Researcher: The target is inositol monophosphatase from unclassified Gammaproteobacteria: MQPRLNIALKACRLASDLILKIYKSKDQDDLRSYSNIGALIYKHLIEIINESYPLGVDDFLGPTHINSESIDKKYNVTDLNIEDKFVWIINPLDSYENFYNKLPLFNTTITIFRNSVAEAALIYNPVEDTLITSIKGEGALFENRKIRNRSKSQEKMLYVIDDKKIQYNLENIILGKPRFIGSKSTELVYLAEGKLDLVIYPHVDIWDSAAGSMICKESGLMVTALNGKDEMFKNKSIISAKDWLHQKILHELN

The starting minibinder is: MSKDDEEREKELDEAFDKLIKALVKLQKLQDNGGNVSEEELEEAYRVFDKRFREYRKAVRRRR

The predicted pose of the binder on its target:
Amino acid sequence: MQPRLNIALKACRLASDLILKIYKSKDQDDLRSYSNIGALIYKHLIEIINESYPLGVDDFLGPTHINSESIDKKYNVTDLNIEDKFVWIINPLDSYENFYNKLPLFNTTITIFRNSVAEAALIYNPVEDTLITSIKGEGALFENRKIRNRSKSQEKMLYVIDDKKIQYNLENIILGKPRFIGSKSTELVYLAEGKLDLVIYPHVDIWDSAAGSMICKESGLMVTALNGKDEMFKNKSIISAKDWLHQKILHELN
Amino acid sequence: MSKDDEEREKELDEAFDKLIKALVKLQKLQDNGGNVSEEELEEAYRVFDKRFREYRKAVRRRR
Repeated sequence: MQPRLNIALKACRLASDLILKIYKSKDQDDLRSYSNIGALIYKHLIEIINESYPLGVDDFLGPTHINSESIDKKYNVTDLNIEDKFVWIINPLDSYENFYNKLPLFNTTITIFRNSVAEAALIYNPVEDTLITSIKGEGALFENRKIRNRSKSQEKMLYVIDDKKIQYNLENIILGKPRFIGSKSTELVYLAEGKLDLVIYPHVDIWDSAAGSMICKESGLMVTALNGKDEMFKNKSIISAKDWLHQKILHELN
Repeated sequence: MSKDDEEREKELDEAFDKLIKALVKLQKLQDNGGNVSEEELEEAYRVFDKRFREYRKAVRRRR
């Protein structure tokens, strides 16, 4: 049992009402800055969580673009290494562009860290009411069904490479087609499910990648920084795929 | 759906509408930064916080 993961789920489902009302609202055009919408959703999530895990017991980290004057600075710690302290890394909404354009490819994500290690992760799509979870060492679940990355042909692969130069240099090596979904958490869930074969993010922040990277690791994928080391959040980069493809691409990049 | 459920949903919708209106006003004041007094901006934050608290209360009552 993971009591913090249960509270994260509760928070995401309660916040989904707010997210969906904004998503469907005619007033959306008047909200020209995603910073304020993100801040509102983040504040709502944190206050639900604080009913069980108050500030001072646990710490919180959100996207810096919503850490403006509208969010109390105490909800944005900078140190993930405090011994035995839980840190909740929360991205309230990971693609404002998809959200504003009514593309239902966006998620709320929560990753629960202790001692700089992800212990639990959650990715929640409020439009479809779908949940992907992971607890360290227990695999990844779509709802209550295990996600396992299955074997695939080395042909007809689908990949996301968030850099035009890297994509160009690799397109003759990877037998497949690029995809651009606009939501990193969605791309990482598709990777964990085997719908995508490779993801490369040469520049990615922890709130965009923490939940998805844990889910990918727990589904059986290699997940590293672009230098091949387990320092994705320090390096702010991710390459993830099955072992054979991960090794092949790292060889080509280095 | 009971009468009580319908009334709670109406209260939630009304609280949401007021919250979004406060957020839109706050955003407009932020966009006009150089032409807005600190007092005027602080008042918009106070109204936003009030509407947020009312929304949170309506969420709890529906539960």

Modeller: Every structure and outcome here is a computed prediction, with no experimental confirmation.

Researcher: Is the binder with Phe16→Thr/Leu23→Glu/Phe48→Asn poorer than our starting reference?

Modeller: Yes, it is predicted to bind far worse. Binder Phe16 rests against target Leu18, Lys21 and Ile22, while threonine reaches only Lys21. Glutamate at 23 trades target Leu31 and Asn36 for Tyr34, and asparagine at 48 loses target Leu40. Reduced hydrophobic packing is the likely cost.

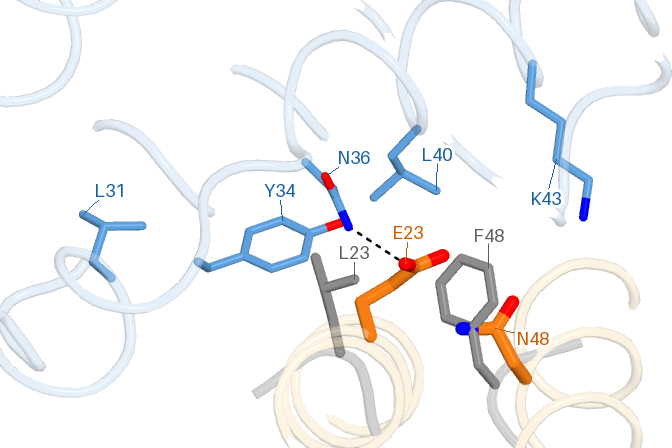
Leu23→Glu/Phe48→Asn near target Leu31, Tyr34 and Leu40, with old side chains gray, new ones orange and target residues blue. Each close-up shows one of several predicted models, with close polar atoms joined by dashes; the text counts only contacts that most of the models share.

Researcher: Is Leu23→Phe worth synthesizing for tighter binding?

Modeller: Likely yes: predicted binding improves, making this the reference. The ring keeps target Asn36 and Leu40 and exchanges Leu31 for Ser35. This lone mutation earns the credit, perhaps by covering that patch more fully.

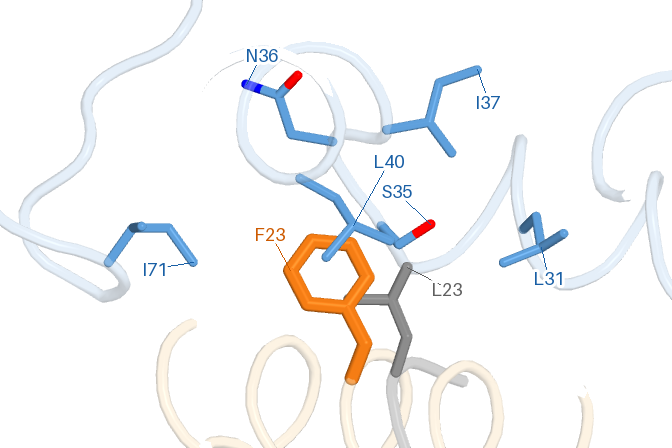
Leu23→Phe near target Leu31, Ser35, Asn36 and Leu40.

Researcher: Should Gln27→Val/Gln30→Asn/Tyr55→Phe be considered a downgrade?

Modeller: Yes, a predicted downgrade. Three hydrogen bonds disappear: from binder 27 to the target's Asn36 backbone, from 30 to its Ser70, and from 55 to its Leu18 backbone. Their separate costs are unclear.

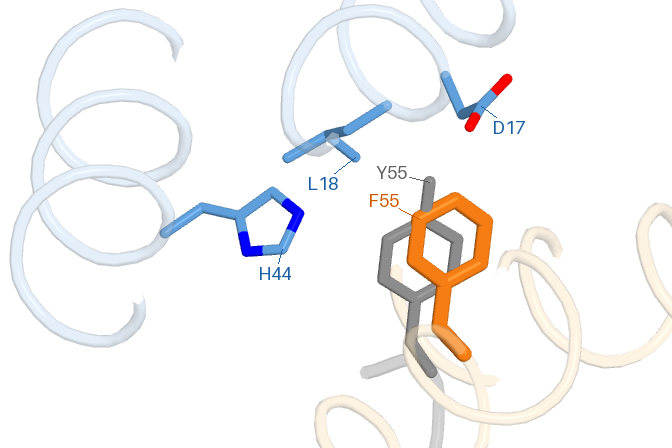
Tyr55→Phe near target Asp17, Leu18 and His44.

Researcher: Evaluate Gln30→Thr/Phe52→His/Arg62→Tyr.

Modeller: It probably matches the reference, which stays. Histidine loses target Leu40 but hydrogen-bonds to target His44 and Glu47, while tyrosine gives up the salt bridge to target Asp17. The gains and losses may cancel.

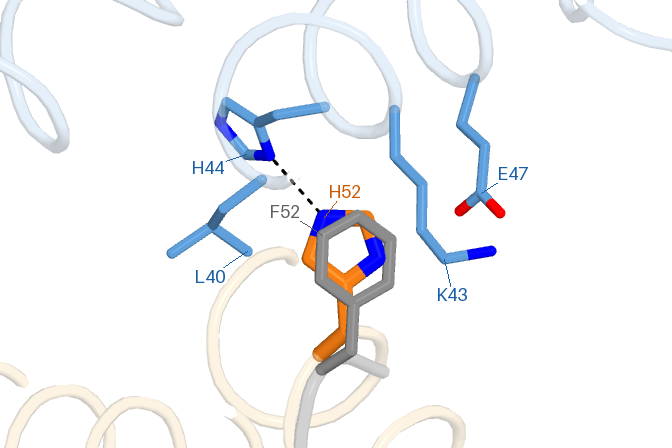
Phe52→His near target Leu40, His44 and Glu47.

Researcher: Does Leu12→Asp/Asp13→Glu/Phe48→Tyr make a poorer binder?

Modeller: Yes, poorer in the prediction. Binder positions 12 and 13 now only graze target Lys21, losing packing and a salt bridge respectively. Tyrosine at 48 retains target Leu40 and Lys43 but loses Ile71. Either site could be responsible.

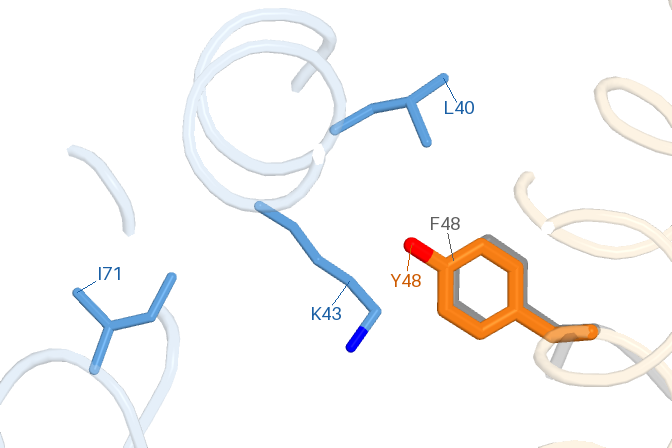
Phe48→Tyr near target Leu40, Lys43 and Ile71.

Researcher: For tighter binding, is Val24→Ala/Tyr55→Phe/Arg63→His worth making?

Modeller: Probably not; predicted binding looks unchanged, so the reference stands. Alanine loses target Leu31, and phenylalanine loses target His44 and the bond to the Leu18 backbone. Histidine adds a hydrogen bond to target Asp17, possibly compensating.

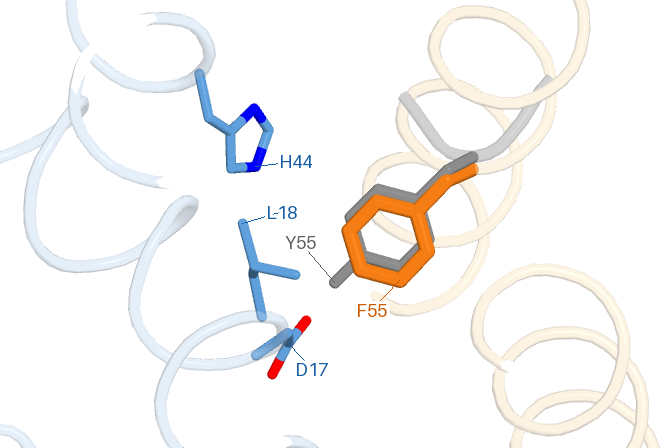
Tyr55→Phe beside target Asp17, Leu18 and His44.

Researcher: Would Leu26→Trp/Phe52→Leu/Val59→Ser count as a downgrade?

Modeller: No, a predicted upgrade, and all three mutations carry forward. Tryptophan lies against target Glu69, in a loop that leucine only brushes. Leucine at 52 keeps target Leu40, Lys43 and His44, while serine makes little contact. Binder Tyr45 and Asp49 also gain polar interactions with target Lys43, so the benefit may be shared.

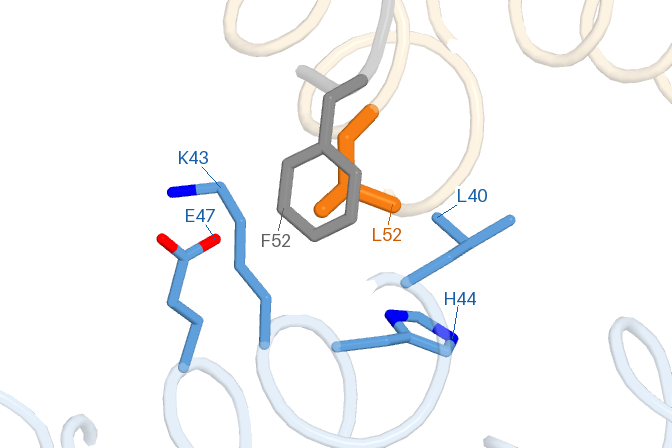
Phe52→Leu near target Leu40, Lys43 and His44.

Researcher: How does Leu12→Asp/Asp13→Ile/Leu52→Ser compare?

Modeller: It is expected to match the reference, and is not kept. The salt bridge to target Lys21 moves from binder position 13 to 12. Serine loses the packing at 52, but binder Tyr55 picks up target Lys21 and His44, which may offset that.

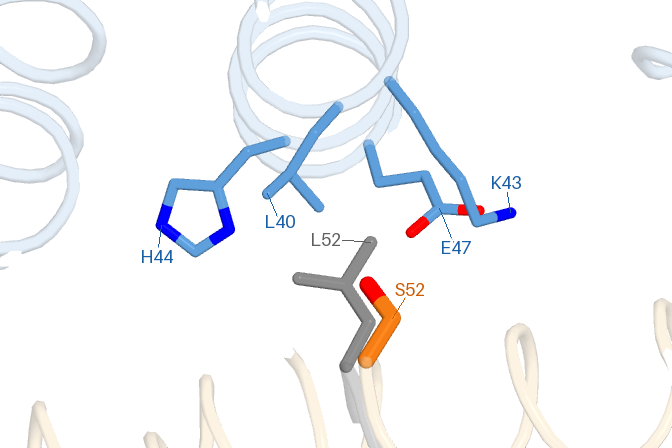
Leu52→Ser near target Lys43, His44 and Glu47.

Researcher: Is Leu12→Phe/Gln30→Asn/Tyr55→Phe a poorer binder?

Modeller: No, it is predicted to bind better and becomes the reference. The ring at 12 covers target Asp17 as well as Lys21. Position 30 switches its hydrogen bond from target Glu69 to Ser70, and 55 still rests on target Leu18. The latter two mutations also appear in the poorer design with Gln27→Val, suggesting that Phe12 helps or Val27 hurts, though the backgrounds differ.

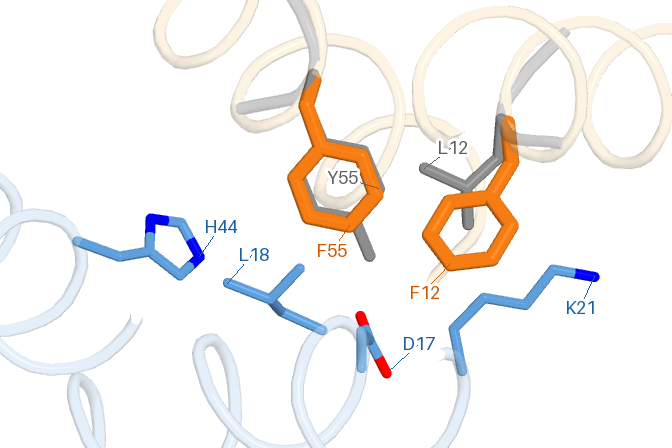
Leu12→Phe/Tyr55→Phe near target Asp17, Leu18 and Lys21.

Researcher: Does Lys3→Pro/Ile20→Met/Asp31→Glu merit synthesis for tighter binding?

Modeller: Probably not; computed binding is about the same, and the reference stays. Methionine adds target Ile22 and Leu40, glutamate avoids the like charge of target Glu69, and position 3 is outside the interface. These contacts don't explain the lack of gain.

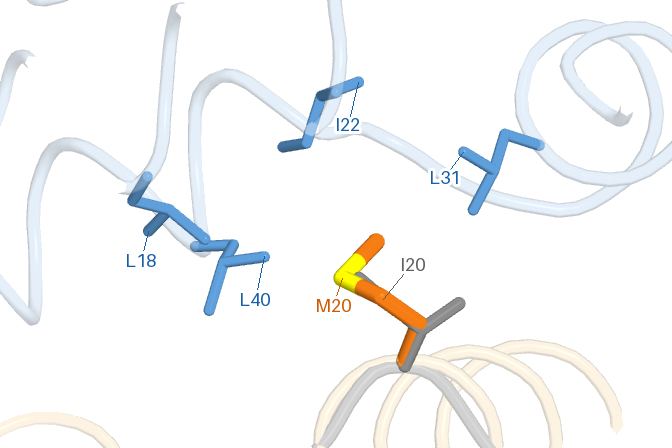
Ile20→Met near target Ile22, Leu31 and Leu40.

Researcher: Is Phe23→Leu/Tyr45→Lys/Arg62→Gln a step down?

Modeller: Yes, a modelled step down. Leucine undoes the earlier gain at 23 and loses target Asn36. Lysine pairs with target Asp72 but replaces a hydrogen bond to target Lys43 with likely repulsion. Glutamine drops the salt bridge to target Asp17.

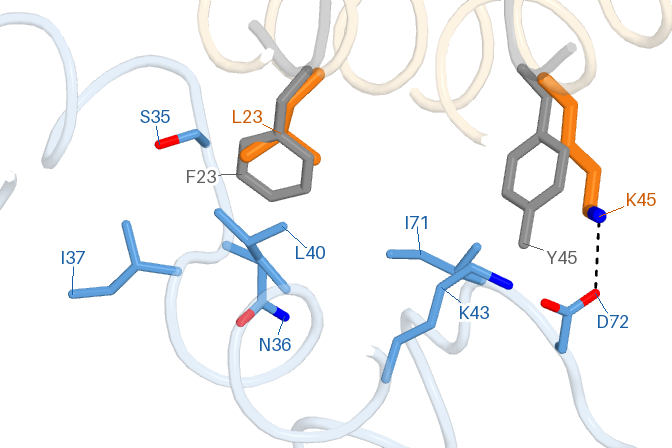
Phe23→Leu/Tyr45→Lys near target Asn36, Lys43 and Asp72.

Researcher: Assess Ile20→Leu/Phe55→Leu/Arg56→Asn.

Modeller: It probably underperforms the reference. Both leucines keep the existing partners, target Leu31 and Leu18. Binder Arg56 hydrogen-bonds to target His44, pairs with Glu47 and lies against Ile48, whereas the shorter, neutral asparagine only touches His44. That seems the likeliest cause.

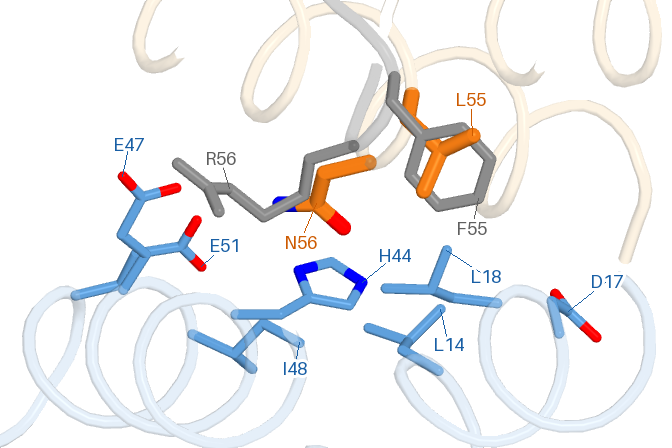
Phe55→Leu/Arg56→Asn near target Leu18, His44, Glu47 and Ile48.

Researcher: Does Phe12→Lys/Phe16→Lys/Arg60→Tyr bind more poorly?

Modeller: Yes, it is predicted to be far poorer, with no reliable bound arrangement from which to read new contacts. In the reference, both rings touch target Lys21, and binder Arg60 pairs with target Glu51. Two lysines plausibly sacrifice packing while repelling that target lysine.

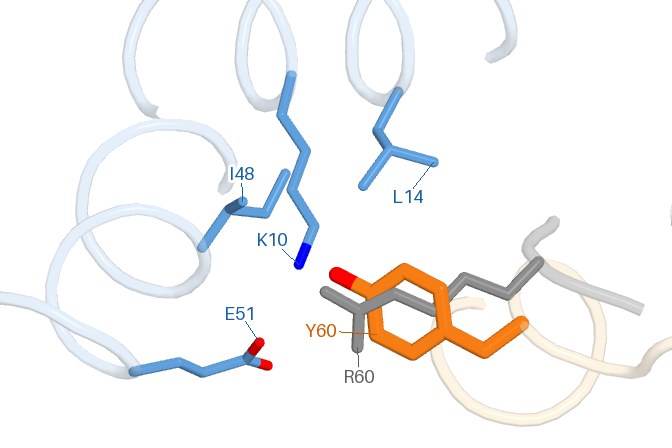
Arg60→Tyr with target Lys10, Leu14 and Glu51.

Researcher: Is Ser59→Pro worth synthesizing to improve affinity?

Modeller: No, it is expected to bind worse. The hydrogen bond to target Asp17 disappears, and binder Arg60 shifts from target Leu14 and Glu51 to Asp17. Proline lacks a backbone amide hydrogen, so it may also distort the binder's second helix.

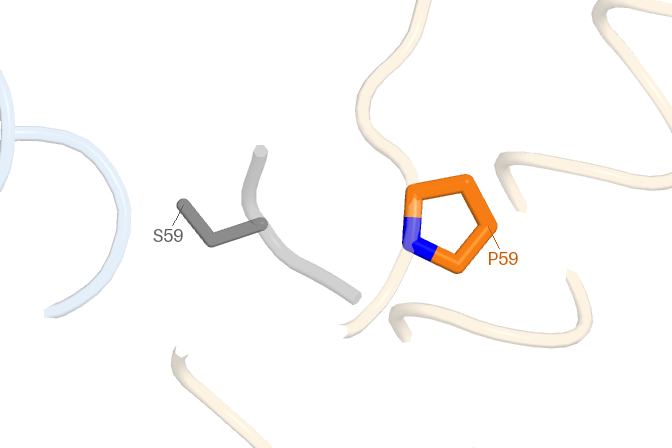
Ser59→Pro, with the old binder laid onto the new pose.

Researcher: Should we regard Phe23→Asn/Asn30→Glu/Phe48→Trp as a downgrade?

Modeller: Yes, a large predicted downgrade. Asparagine at 23 loses target Ser35 and Asn36 and scarcely reaches Leu40. Glutamate still bonds to target Ser70, adding Ser68, and tryptophan keeps target Leu40 and Lys43. Losing the ring at 23 is therefore the leading suspect.

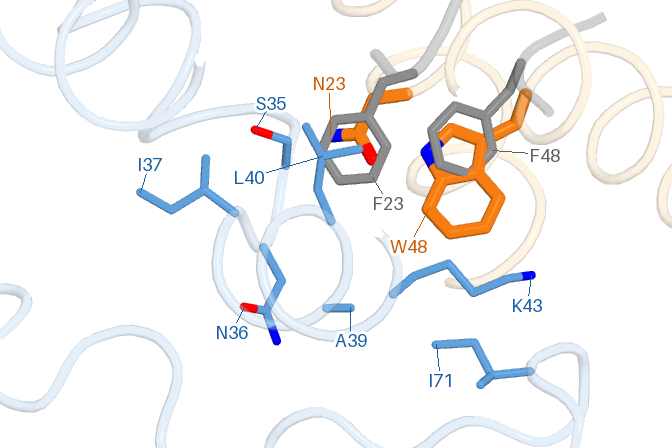
Phe23→Asn/Phe48→Trp near target Ser35, Asn36, Leu40 and Lys43.

Researcher: How does Phe16→Met/Phe55→Lys/Ser59→Tyr affect the binder?

Modeller: It probably falls far below the reference. Methionine loses target Ile22, lysine leaves target Leu18 for hydrogen bonds to His44 and the Leu14 backbone, and tyrosine trades the bond to target Asp17 for contact with Leu14. The new contacts apparently cannot replace the aromatic cover around target Leu18.

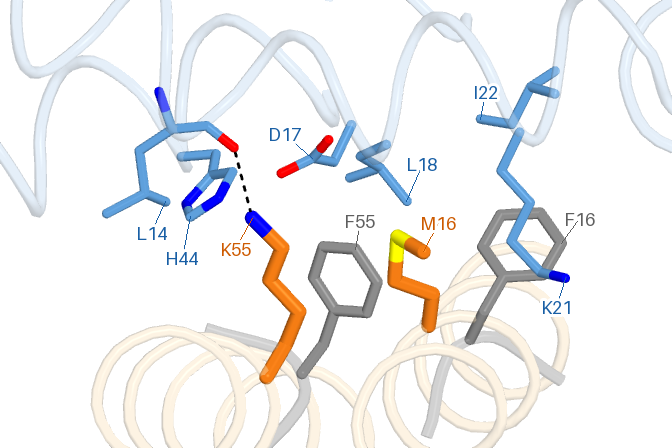
Phe16→Met/Phe55→Lys near target Leu14, Leu18, Ile22 and His44.

Researcher: Is Val24→Trp/Asn30→Tyr/Leu52→Asp a poorer binder?

Modeller: Yes, predicted binding is poorer, although tryptophan settles against target Asp30 and Leu31, and tyrosine against target Glu69 and Ser70. Aspartate swaps packing against target Lys43 and His44 for a hydrogen bond to the latter, and binder Arg56 loses its salt bridge to target Glu47. A negative charge near that glutamate may be unfavorable.

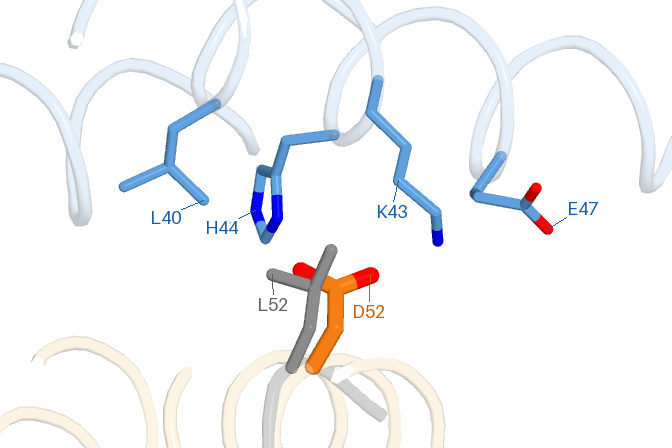
Leu52→Asp near target Lys43, His44 and Glu47.

Researcher: Which design is best overall?

Modeller: The one combining Leu12→Phe/Leu23→Phe/Leu26→Trp/Gln30→Asn/Phe52→Leu/Tyr55→Phe/Val59→Ser. It is predicted to bind far better than the start, with a confidently modelled interface. Its sequence is: MSKDDEEREKEFDEAFDKLIKAFVKWQKLNDNGGNVSEEELEEAYRVFDKRLREFRKASRRRR

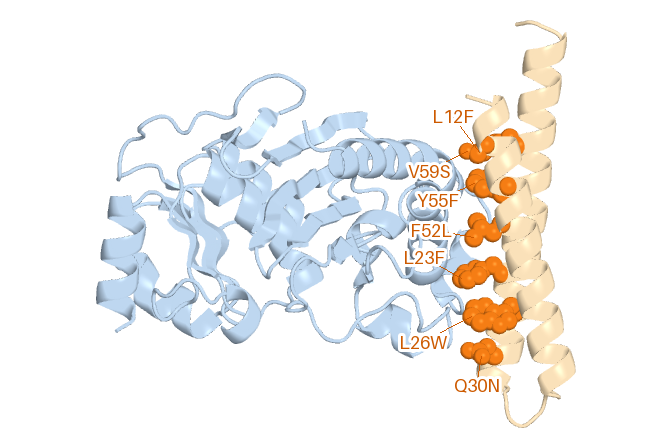
The final complex, with the target pale blue, the binder pale orange and side chains that differ from the start as orange spheres.

Researcher: What does this target want from a binder?

Modeller: The predictions favor aromatic cover over two patches. Binder Phe23, the only gain isolated by a single mutation, meets target Ser35, Asn36 and Leu40, with binder Phe48 sharing that leucine. Binder Phe12, Phe16 and Phe55 cover the target helix around Leu18 and Lys21.

Around these patches, they favor matched polar partners: binder Gln27 with the target's Asn36 backbone, an aspartate at 12 or 13 with target Lys21, binder Tyr45 and Asp49 with target Lys43, binder Arg56 with target Glu47, and binder Ser59 with target Asp17. Binder Trp26 and Asn30 engage the target loop around Ser70. Most of this rests on grouped mutations, so individual roles are less certain.

On the binder, the predictions argue against polar or charged replacements at 16 and 23, lysine at 12, 45 or 55, and proline at 59. Position 52 appears more tolerant, with leucine in the best design and histidine or serine in level ones, but aspartate there looks best avoided.